The target is a sulfhydryl oxidase from a flowering plant, and the starting design is a 63-residue minibinder that rests against it with its second and third helices. Computation, not experiment, supplies every structure and binding outcome here.

Target sequence: MTPPISNPKISSTTREFYGSAGPVTKEGLGRATWTFLHTLAAQYPDNPTRQQKKDVKELMSILSRMYPCKECANHFQEILRSNPVQAGSHAEFSQWLCHVHNTVNRSLNKVVFPCERVDARWGKLECEQRACDVLGSTTSFWK

Starting design: QDFIDDFLSGVSGRLSSTMERPLKDFFEAFMRFYDKNYPDVFPESFLERLFKEIIKIVFRIYR

A model of the two together, with the target as the first chain:
Amino acid sequence: MTPPISNPKISSTTREFYGSAGPVTKEGLGRATWTFLHTLAAQYPDNPTRQQKKDVKELMSILSRMYPCKECANHFQEILRSNPVQAGSHAEFSQWLCHVHNTVNRSLNKVVFPCERVDARWGKLECEQRACDVLGSTTSFWK
Amino acid sequence: QDFIDDFLSGVSGRLSSTMERPLKDFFEAFMRFYDKNYPDVFPESFLERLFKEIIKIVFRIYR
């Protein structure tokens, strides 16, 4: 058996390949997924079109079937059956997503988040602030 | 890696700067976890079709 060369500490291929990202774990995948979903929900319209409602419902269905952690996907499917997607408005979808996220967190013995603060946690995006194309607002992008 | 970067570069001018990073991070985590758990099951073209569908949904929600 040849010696493994998978770990040349000096060359540190981990830094070279990942930059600021670490190895992918189940928790890391979950964080990236929730960040994406909550960011999307923060931009979901106050008065969504019929197609937009259909689209977010379809996205949740796609994730529930295609999420690369099969155990996680099966659990999410069960949660969706008990908690159908609420896509009627930005507030409705953001609250729904937060409650579903908390249901997952409770099943994993993680802390839950108070959903009345969901907008403060994940932020609202204004299209005027160039969430759509260019940076416009000077007030909210950092501090 | 190269696949995600090329794919996102084709749409990055149409995504908001706020959404670009979360979406990239999600696709990278998705793909790397998928490759680790199902290394011989599906070709990269499956992931490309899936990510295209997700991107279409994101664009429609923005617009």
């Amino acid at each position: 058996m040849t010696p493994p060369i998978s770990n040349p500490k000096i060359s540190s291929t981990t830094r070279e390949f990942y930059g600021s990202a670490g190895p992918v774990t189940k928790e890391g995948l979950g964080r990236a997924t929730w960040t994406f979903l909550h960011t999307l929900a923060a931009q979901y319209p106050d008065n969504p079109t019929r197609q937009q409602k259909k689209d977010v419902k379809e996205l949740m269905s796609i994730l529930s079937r295609m999420y690369p952690c099969k155990e996680c996907a099966n659990h999410f499917q069960e949660i969706l059956r008990s908690n159908p997607v609420q896509a009627g408005s930005h507030a409705e979808f953001s609250q729904w997503l937060c409650h579903v996220h908390n249901t997952v967190n409770r099943s994993l013995n993680k802390v839950v988040f108070p959903c009345e603060r969901v907008d403060a946690r994940w932020g609202k995006l204004e299209c005027e602030q160039r969430a759509c194309d260019v940076l416009g607002s000077t007030t909210s992008f950092w501090k | 890696q190269d696949f995600i970067d090329d794919f996102l570069s084709g749409v990055s001018g149409r995504l908001s700067s706020t959404m670009e990073r979360p979406l990239k991070d999600f696709f990278e985590a998705f793909m790397r976890f998928y490759d680790k758990n199902y290394p011989d099951v599906f070709p990269e073209s499956f992931l490309e079709r899936l990510f295209k569908e997700i991107i279409k949904i994101v664009f429609r929600i923005y617009r």

On the binder's second helix, Met19, Leu23 and Phe26 gather around target Phe36, while Phe30 and Phe33 meet target Pro68. On the third, Ile57, Val58 and Ile61 cover a patch that includes target Leu40 and Leu59, and Arg60 forms a salt bridge with target Asp55. Each mutant is made from the incumbent, the best design so far, and compared with it. Mutations always refer to the binder.

Would ordering Ile57Pro with Ile61Ala give me a better binder?

Prediction: No, a worse one. Ile61 lies against target Leu40, Tyr44 and Val56, and the small alanine reaches none of them. Pro57 still touches target Asp55 and Leu59, but proline tends to disrupt a helix. Either mutation could be responsible.

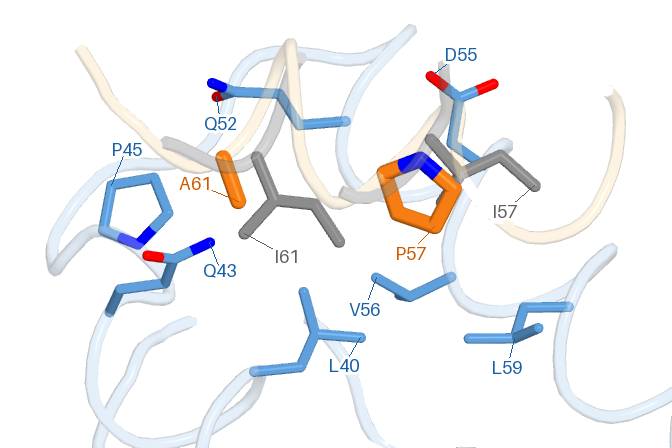
Ile57Pro and Ile61Ala near target Leu40, Val56 and Leu59, with old side chains gray, new ones orange and target residues blue. Only one of the repeated predictions is pictured each time, with dashes for its possible hydrogen bonds; only those that persist from model to model count as bonds in the text.

May I ask whether Arg21Val with Arg60Ile loosens the hold on the target?

Prediction: Yes, the modelled hold is far weaker, and no reliable placement emerges. Arg21 has no lasting target contact, whereas Arg60 pairs with target Asp55. Isoleucine cannot supply that charge, a plausible cause, although neither mutation is tested alone.

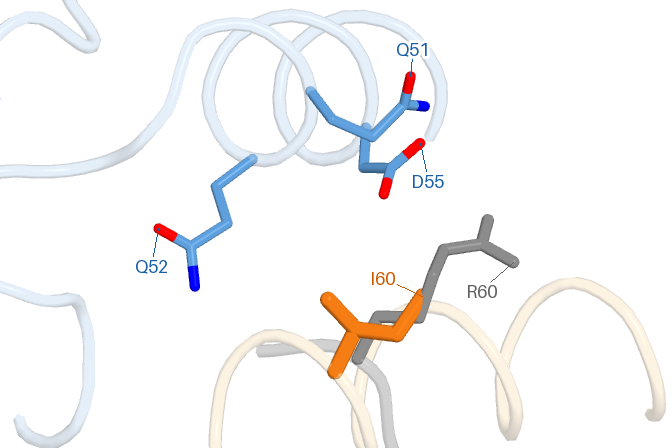
Arg60Ile beside target Gln51, Gln52 and Asp55.

Is the Ile57Leu, Tyr62Leu mutant predicted to strengthen or weaken binding?

Prediction: To strengthen it. Leu57 keeps target Asp55 and Leu59 and adds Glu58. Tyr62 touches only target Gln43, while Leu62 also reaches Leu40. Leucine suits helices and may fit this partly nonpolar surface more snugly. Both mutations enter the incumbent.

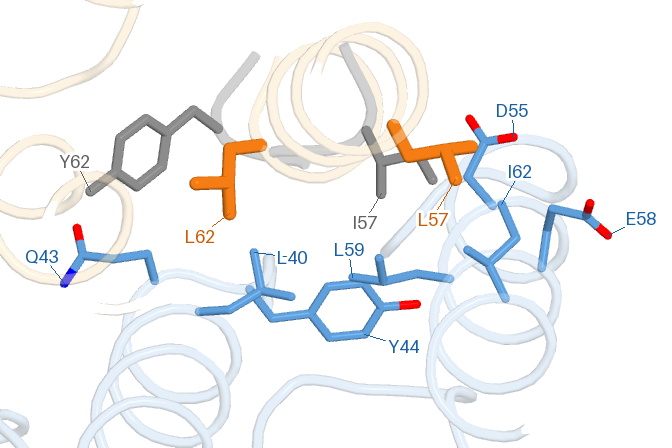
Ile57Leu and Tyr62Leu with target Leu40, Gln43, Asp55, Glu58 and Leu59.

Would Glu53Asp with Ile61Trp be a better binder to order?

Prediction: No, a far worse one, which the model cannot position with confidence. Glu53 only grazes target Ile62, but Ile61 nestles among target Leu40, Tyr44, Val56 and Leu59. Tryptophan may be too bulky there, and aspartate may also unsettle the helix.

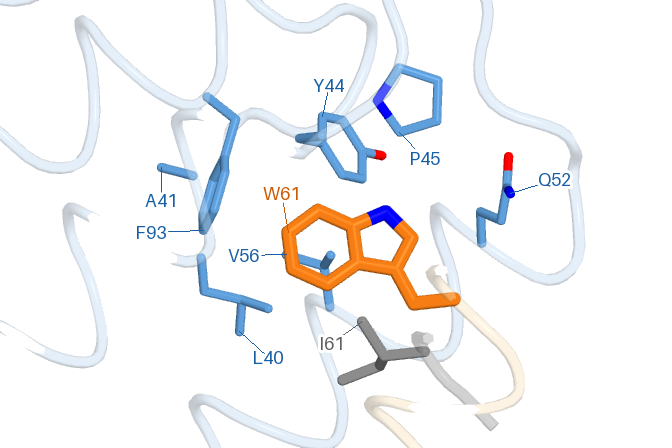
Ile61Trp among target Leu40, Tyr44, Pro45 and Val56.

Does Thr18Arg with Tyr34His reduce the binder's grip?

Prediction: No, the expected grip is about the same. Position 18 trades contact with target Gln43 for a hydrogen bond to the backbone of target Trp122, while His34 retains little of the tyrosine's contact with target Pro68. Gain and loss may cancel, and the incumbent stays.

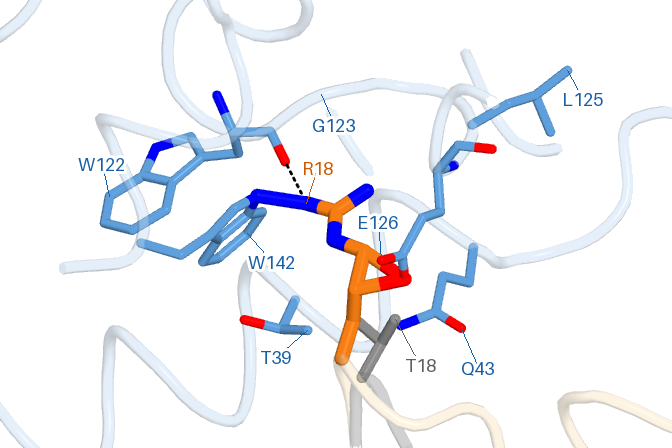
Thr18Arg near target Thr39, Gln43 and Trp122.

Is Pro22Ala with Pro43Ser expected to make binding stronger or weaker?

Prediction: Stronger. Ala22 keeps target Thr35 and Thr39 but gives up Phe36, and loop position 43 makes no lasting contact either way. Binder Ser16 gains a hydrogen bond to target Gln43, while binder Phe46 leaves target Met66. Removing prolines may let the backbone settle more favorably, which contacts alone cannot show. Both mutations are carried forward.

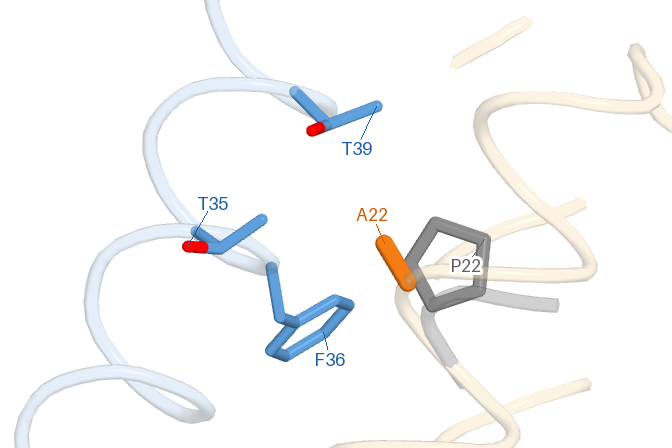
Pro22Ala beside target Thr35, Phe36 and Thr39.

Would ordering Phe30Tyr with Ile54Tyr improve on the incumbent?

Prediction: No, it gives an equivalent binder. Tyr30 hydrogen-bonds to the backbone of target Met66 but loses Tyr67. Tyr54 extends from target Leu59 to Phe36, Ile62 and Leu63. The broader contact brings no computed advantage, perhaps because burying polar hydroxyls has a cost.

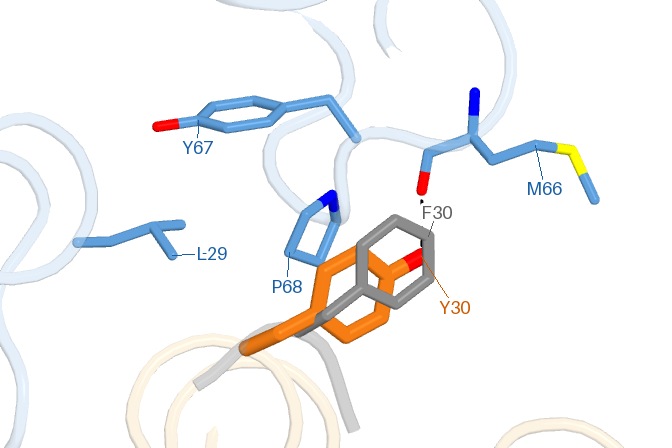
Phe30Tyr with target Leu29, Met66, Tyr67 and Pro68.

If I may ask, does Phe26Tyr with Phe33Tyr weaken the hold?

Prediction: Yes, the computed hold is reduced. Both rings keep their neighbors: target Ala32, Thr33, Phe36 and Leu63 for position 26, and a patch including target Val24, Leu29 and Pro68 for position 33. Binder Phe30 loses target Tyr67. The contacts explain little, though a hydroxyl may sit poorly in the largely nonpolar surroundings of position 26.

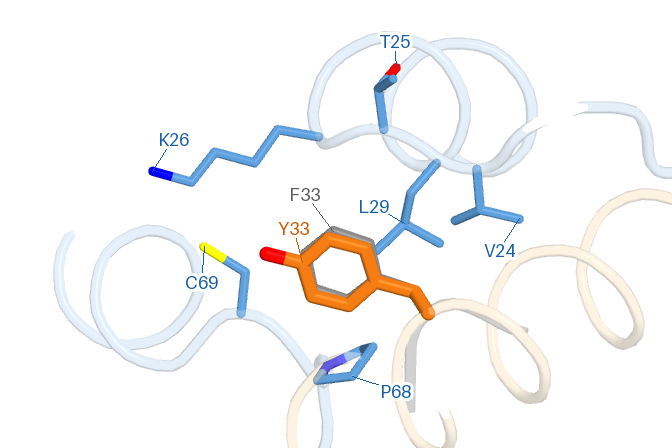
Phe33Tyr against target Val24, Lys26, Leu29 and Pro68.

Is the Phe33Arg, Leu62Glu mutant predicted to bind more or less tightly?

Prediction: Far less tightly. Arg33 loses target Val24, Thr25 and Cys69, and Glu62 loses target Leu40. Binder Tyr38 also drops its hydrogen bond to the backbone of target Pro68. Both mutations put charge where a hydrophobic side chain sat, which probably spoils the packing.

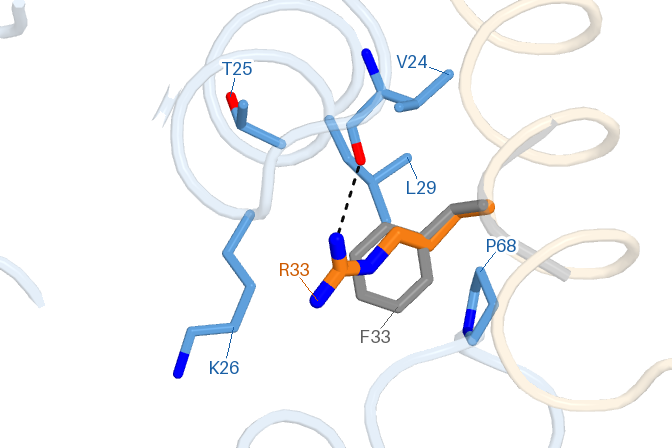
Phe33Arg near target Val24, Leu29 and Pro68, with the old binder laid onto the new pose.

Would I get a better binder by ordering Thr18Arg with Tyr38Asn?

Prediction: No, a comparable one. Arg18 rests on target Thr39 and bonds to the backbone of target Trp122, while Asn38 gives up the tyrosine's packing and hydrogen bond at target Pro68. The binder shifts, and its Lys36 finds the backbone of target Val24, possibly compensating.

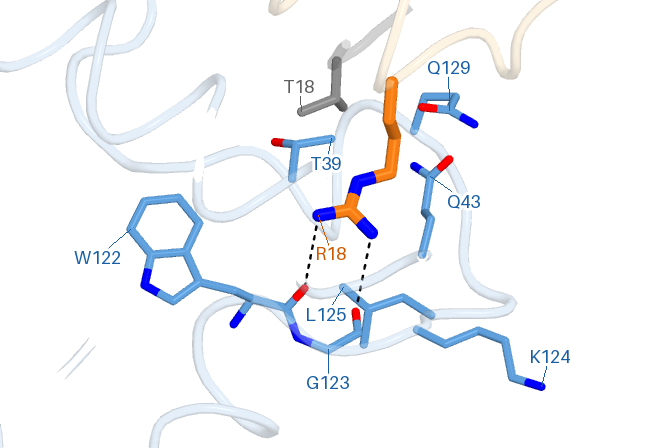
Thr18Arg with target Thr39, Gln43 and Trp122.

Does Ala29Glu with Phe59Val lessen the binder's hold?

Prediction: No, the modelled hold becomes firmer. The longer Glu29 keeps target Leu29 and adds Ala32, presumably through the nonpolar part of its side chain. Position 59 has no steady target contact before or after. Binder Arg32 and Lys36 gain hydrogen bonds to the backbone of target Gly22 and Val24, and binder Phe46 meets target Met66. The credit cannot be divided, and both mutations join the incumbent.

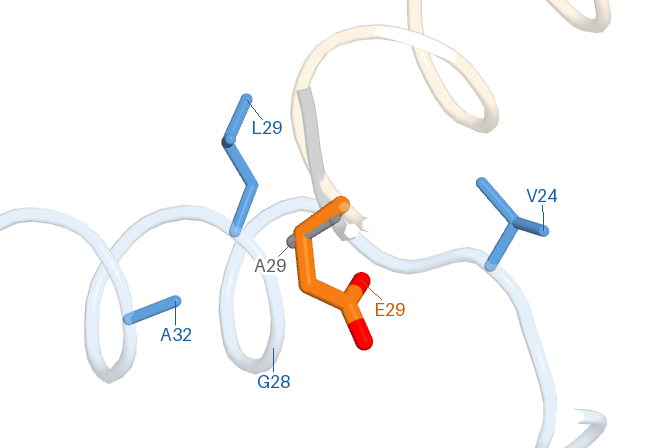
Ala29Glu beside target Val24, Gly28, Leu29 and Ala32.

Is Thr18Arg with Glu53Arg predicted to strengthen or weaken binding?

Prediction: Neither; it stays about the same. Arg18 again reaches target Thr39 and Trp122, and Arg53 forms a salt bridge with target Glu58, where Glu53 offered a like charge. Such polar contacts may gain little because they compete with water.

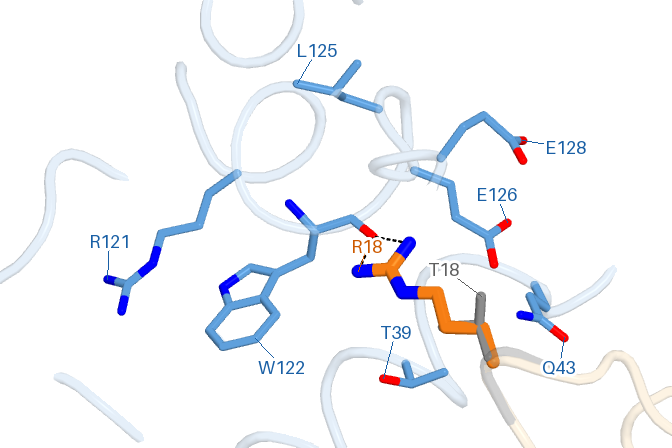
Thr18Arg near target Thr39, Trp122 and Glu126.

Would ordering Ser16Ala with Leu50Ile get me a better binder?

Prediction: No, a poorer one. Alanine lacks the hydroxyl that bonds Ser16 to target Gln43, although binder Thr18 picks up that partner. Ile50 still touches target Met66, but binder Phe46 loses it and binder Phe30 loses target Tyr67. Isoleucine's branching close to the backbone may disturb this cluster.

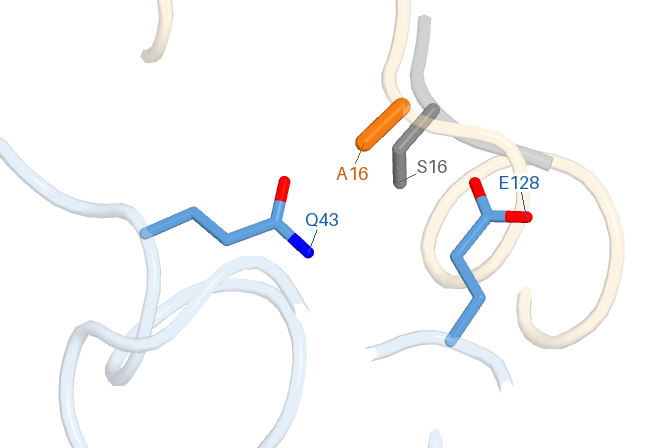
Ser16Ala with target Gln43 and Glu128.

Might I ask whether Ala22Ser with Arg32Tyr slackens the grip?

Prediction: No, the computed grip is essentially unaffected. Ser22 adds target Thr35 and Phe36 to Thr39. Tyr32 stays on target Val24 but lacks the arginine's hydrogen bonds to the backbone of target Ser20 and Gly22. The binder shifts and its Lys36 loses a hydrogen bond too, so these bonds look dispensable or compensated.

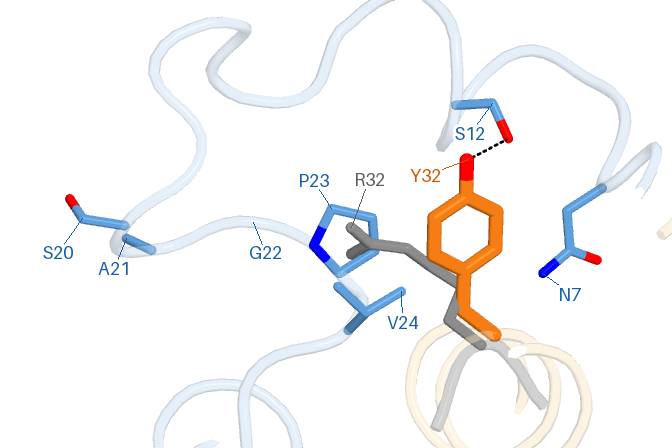
Arg32Tyr beside target Ser20, Gly22 and Val24.

Is the Val41Pro, Glu53Arg mutant expected to gain or lose affinity?

Prediction: Neither, to any clear extent. Loop position 41 makes no steady target contact as valine or proline. Arg53 replaces a glancing touch on target Ile62 with the salt bridge to target Glu58, again without evident benefit.

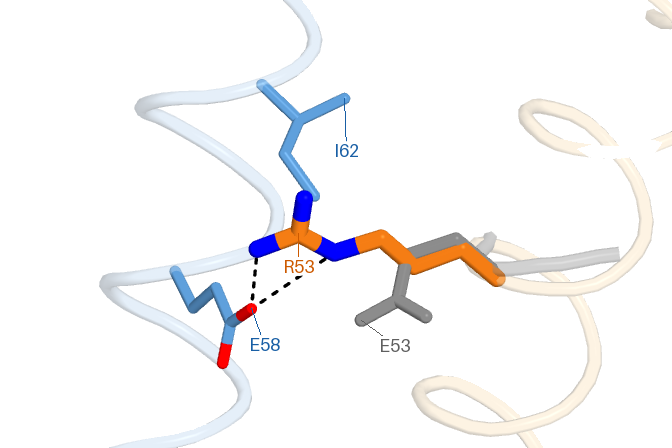
Glu53Arg with target Glu58 and Ile62.

Would Ser17Pro with Glu53Arg be an improvement worth ordering?

Prediction: No, it is an equivalent binder. Neither residue at position 17 engages the target, and proline is often tolerated near the start of a helix, as here. Arg53 pairs with target Glu58 as before.

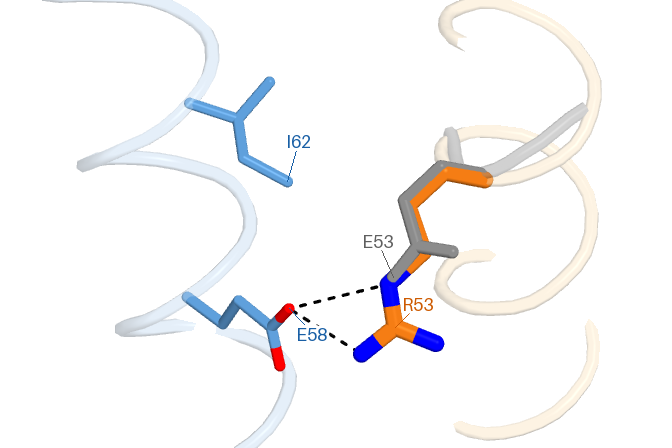
Glu53Arg near target Glu58 and Ile62.

Does Tyr38Asn with Glu53Arg reduce the hold on the target?

Prediction: No, the expected hold is much the same. Asn38 lets go of target Pro68, but binder Asn37 takes over the hydrogen bond to its backbone, and Arg53 bridges to target Glu58. The loop appears to have more than one way of meeting the target.

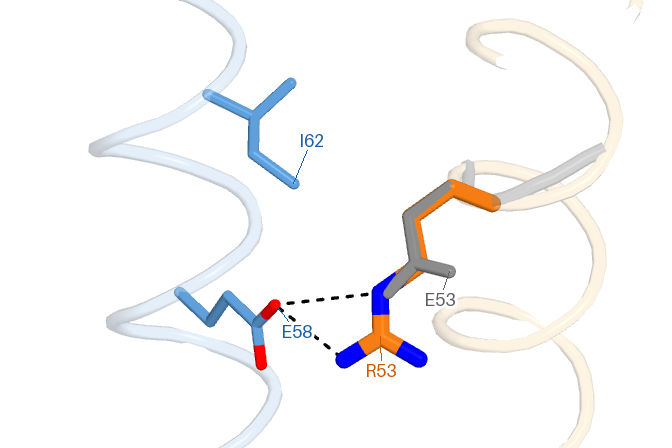
Glu53Arg alongside target Glu58 and Ile62.

Is Glu28Asn with Phe33Tyr predicted to tighten or loosen binding?

Prediction: Neither. Position 28 has no lasting target contact, and Tyr33 keeps all the phenylalanine's partners, including target Leu29 and Pro68. This points toward Phe26Tyr as the problem in the earlier double tyrosine mutant, though the incumbent has since changed.

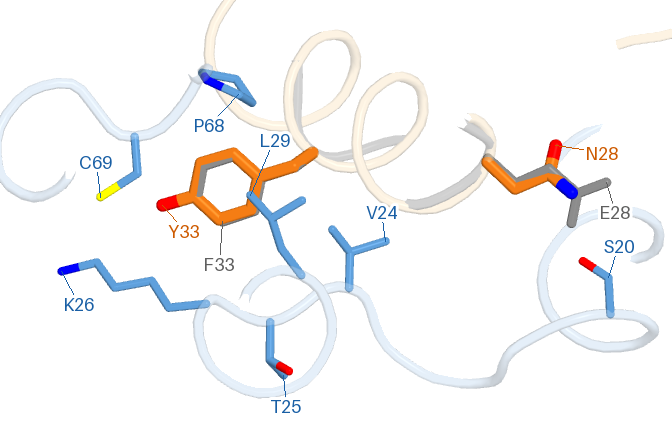
Glu28Asn and Phe33Tyr with target Ser20, Val24, Leu29 and Pro68.

Would ordering Met19Ile with Phe33Tyr give me a better binder than I have now?

Prediction: No, one that is about equal. Ile19 covers target Phe36, Thr39 and Leu40 as methionine does, and Tyr33 again preserves its contacts. Binder Ala22 gains target Phe36 while binder Ile61 loses target Leu40. Keeping each side chain's general character seems to suffice here.

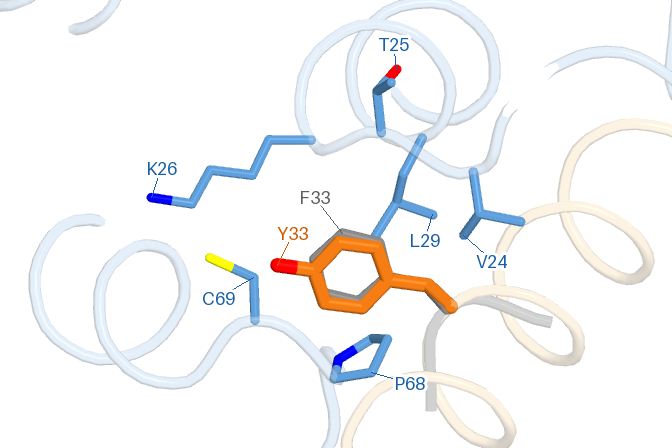
Phe33Tyr among target Val24, Leu29, Pro68 and Cys69.

The best design overall is the incumbent that arose from Ala29Glu with Phe59Val, and it also carries Pro22Ala, Pro43Ser, Ile57Leu and Tyr62Leu. It is predicted to bind far better than the starting design, with a confidently modelled interface.

Final design: QDFIDDFLSGVSGRLSSTMERALKDFFEEFMRFYDKNYPDVFSESFLERLFKEIIKLVVRILR

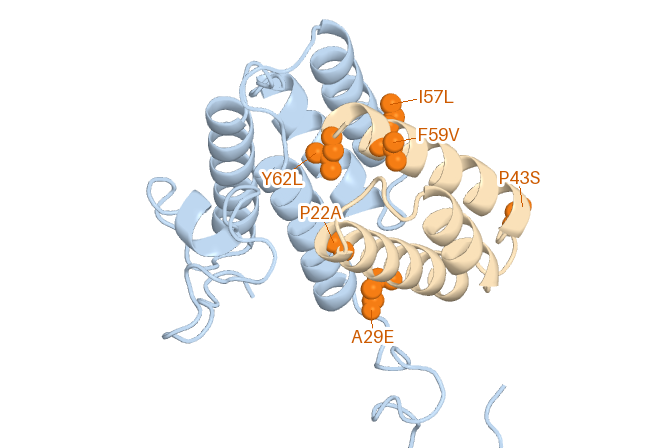
The whole final complex, with the target pale blue, the binder pale orange and side chains that differ from the start as orange spheres.

The predictions favor a binder that covers this target's hydrophobic patches with well-fitted side chains. On the second helix, that means methionine or isoleucine at 19 and phenylalanine at 26 against target Phe36, and aromatic rings at 30 and 33 around target Pro68. A small residue suits 22, and glutamate at 29 reaches target Ala32. On the third helix, they favor Leu50 on target Met66, and Leu57, Ile61 and Leu62 across the patch around target Leu40 and Leu59, with Arg60 paired to target Asp55. Serine at 16 offers a hydrogen bond to target Gln43.

Because the mutations come in pairs, individual blame remains an inference, but the predictions argue against charge at 33 or 62, tyrosine at 26, proline at 57, a much smaller or larger residue at 61, and removing Arg60. Extra polar contacts from arginine at 18 or 53 bring no predicted gain.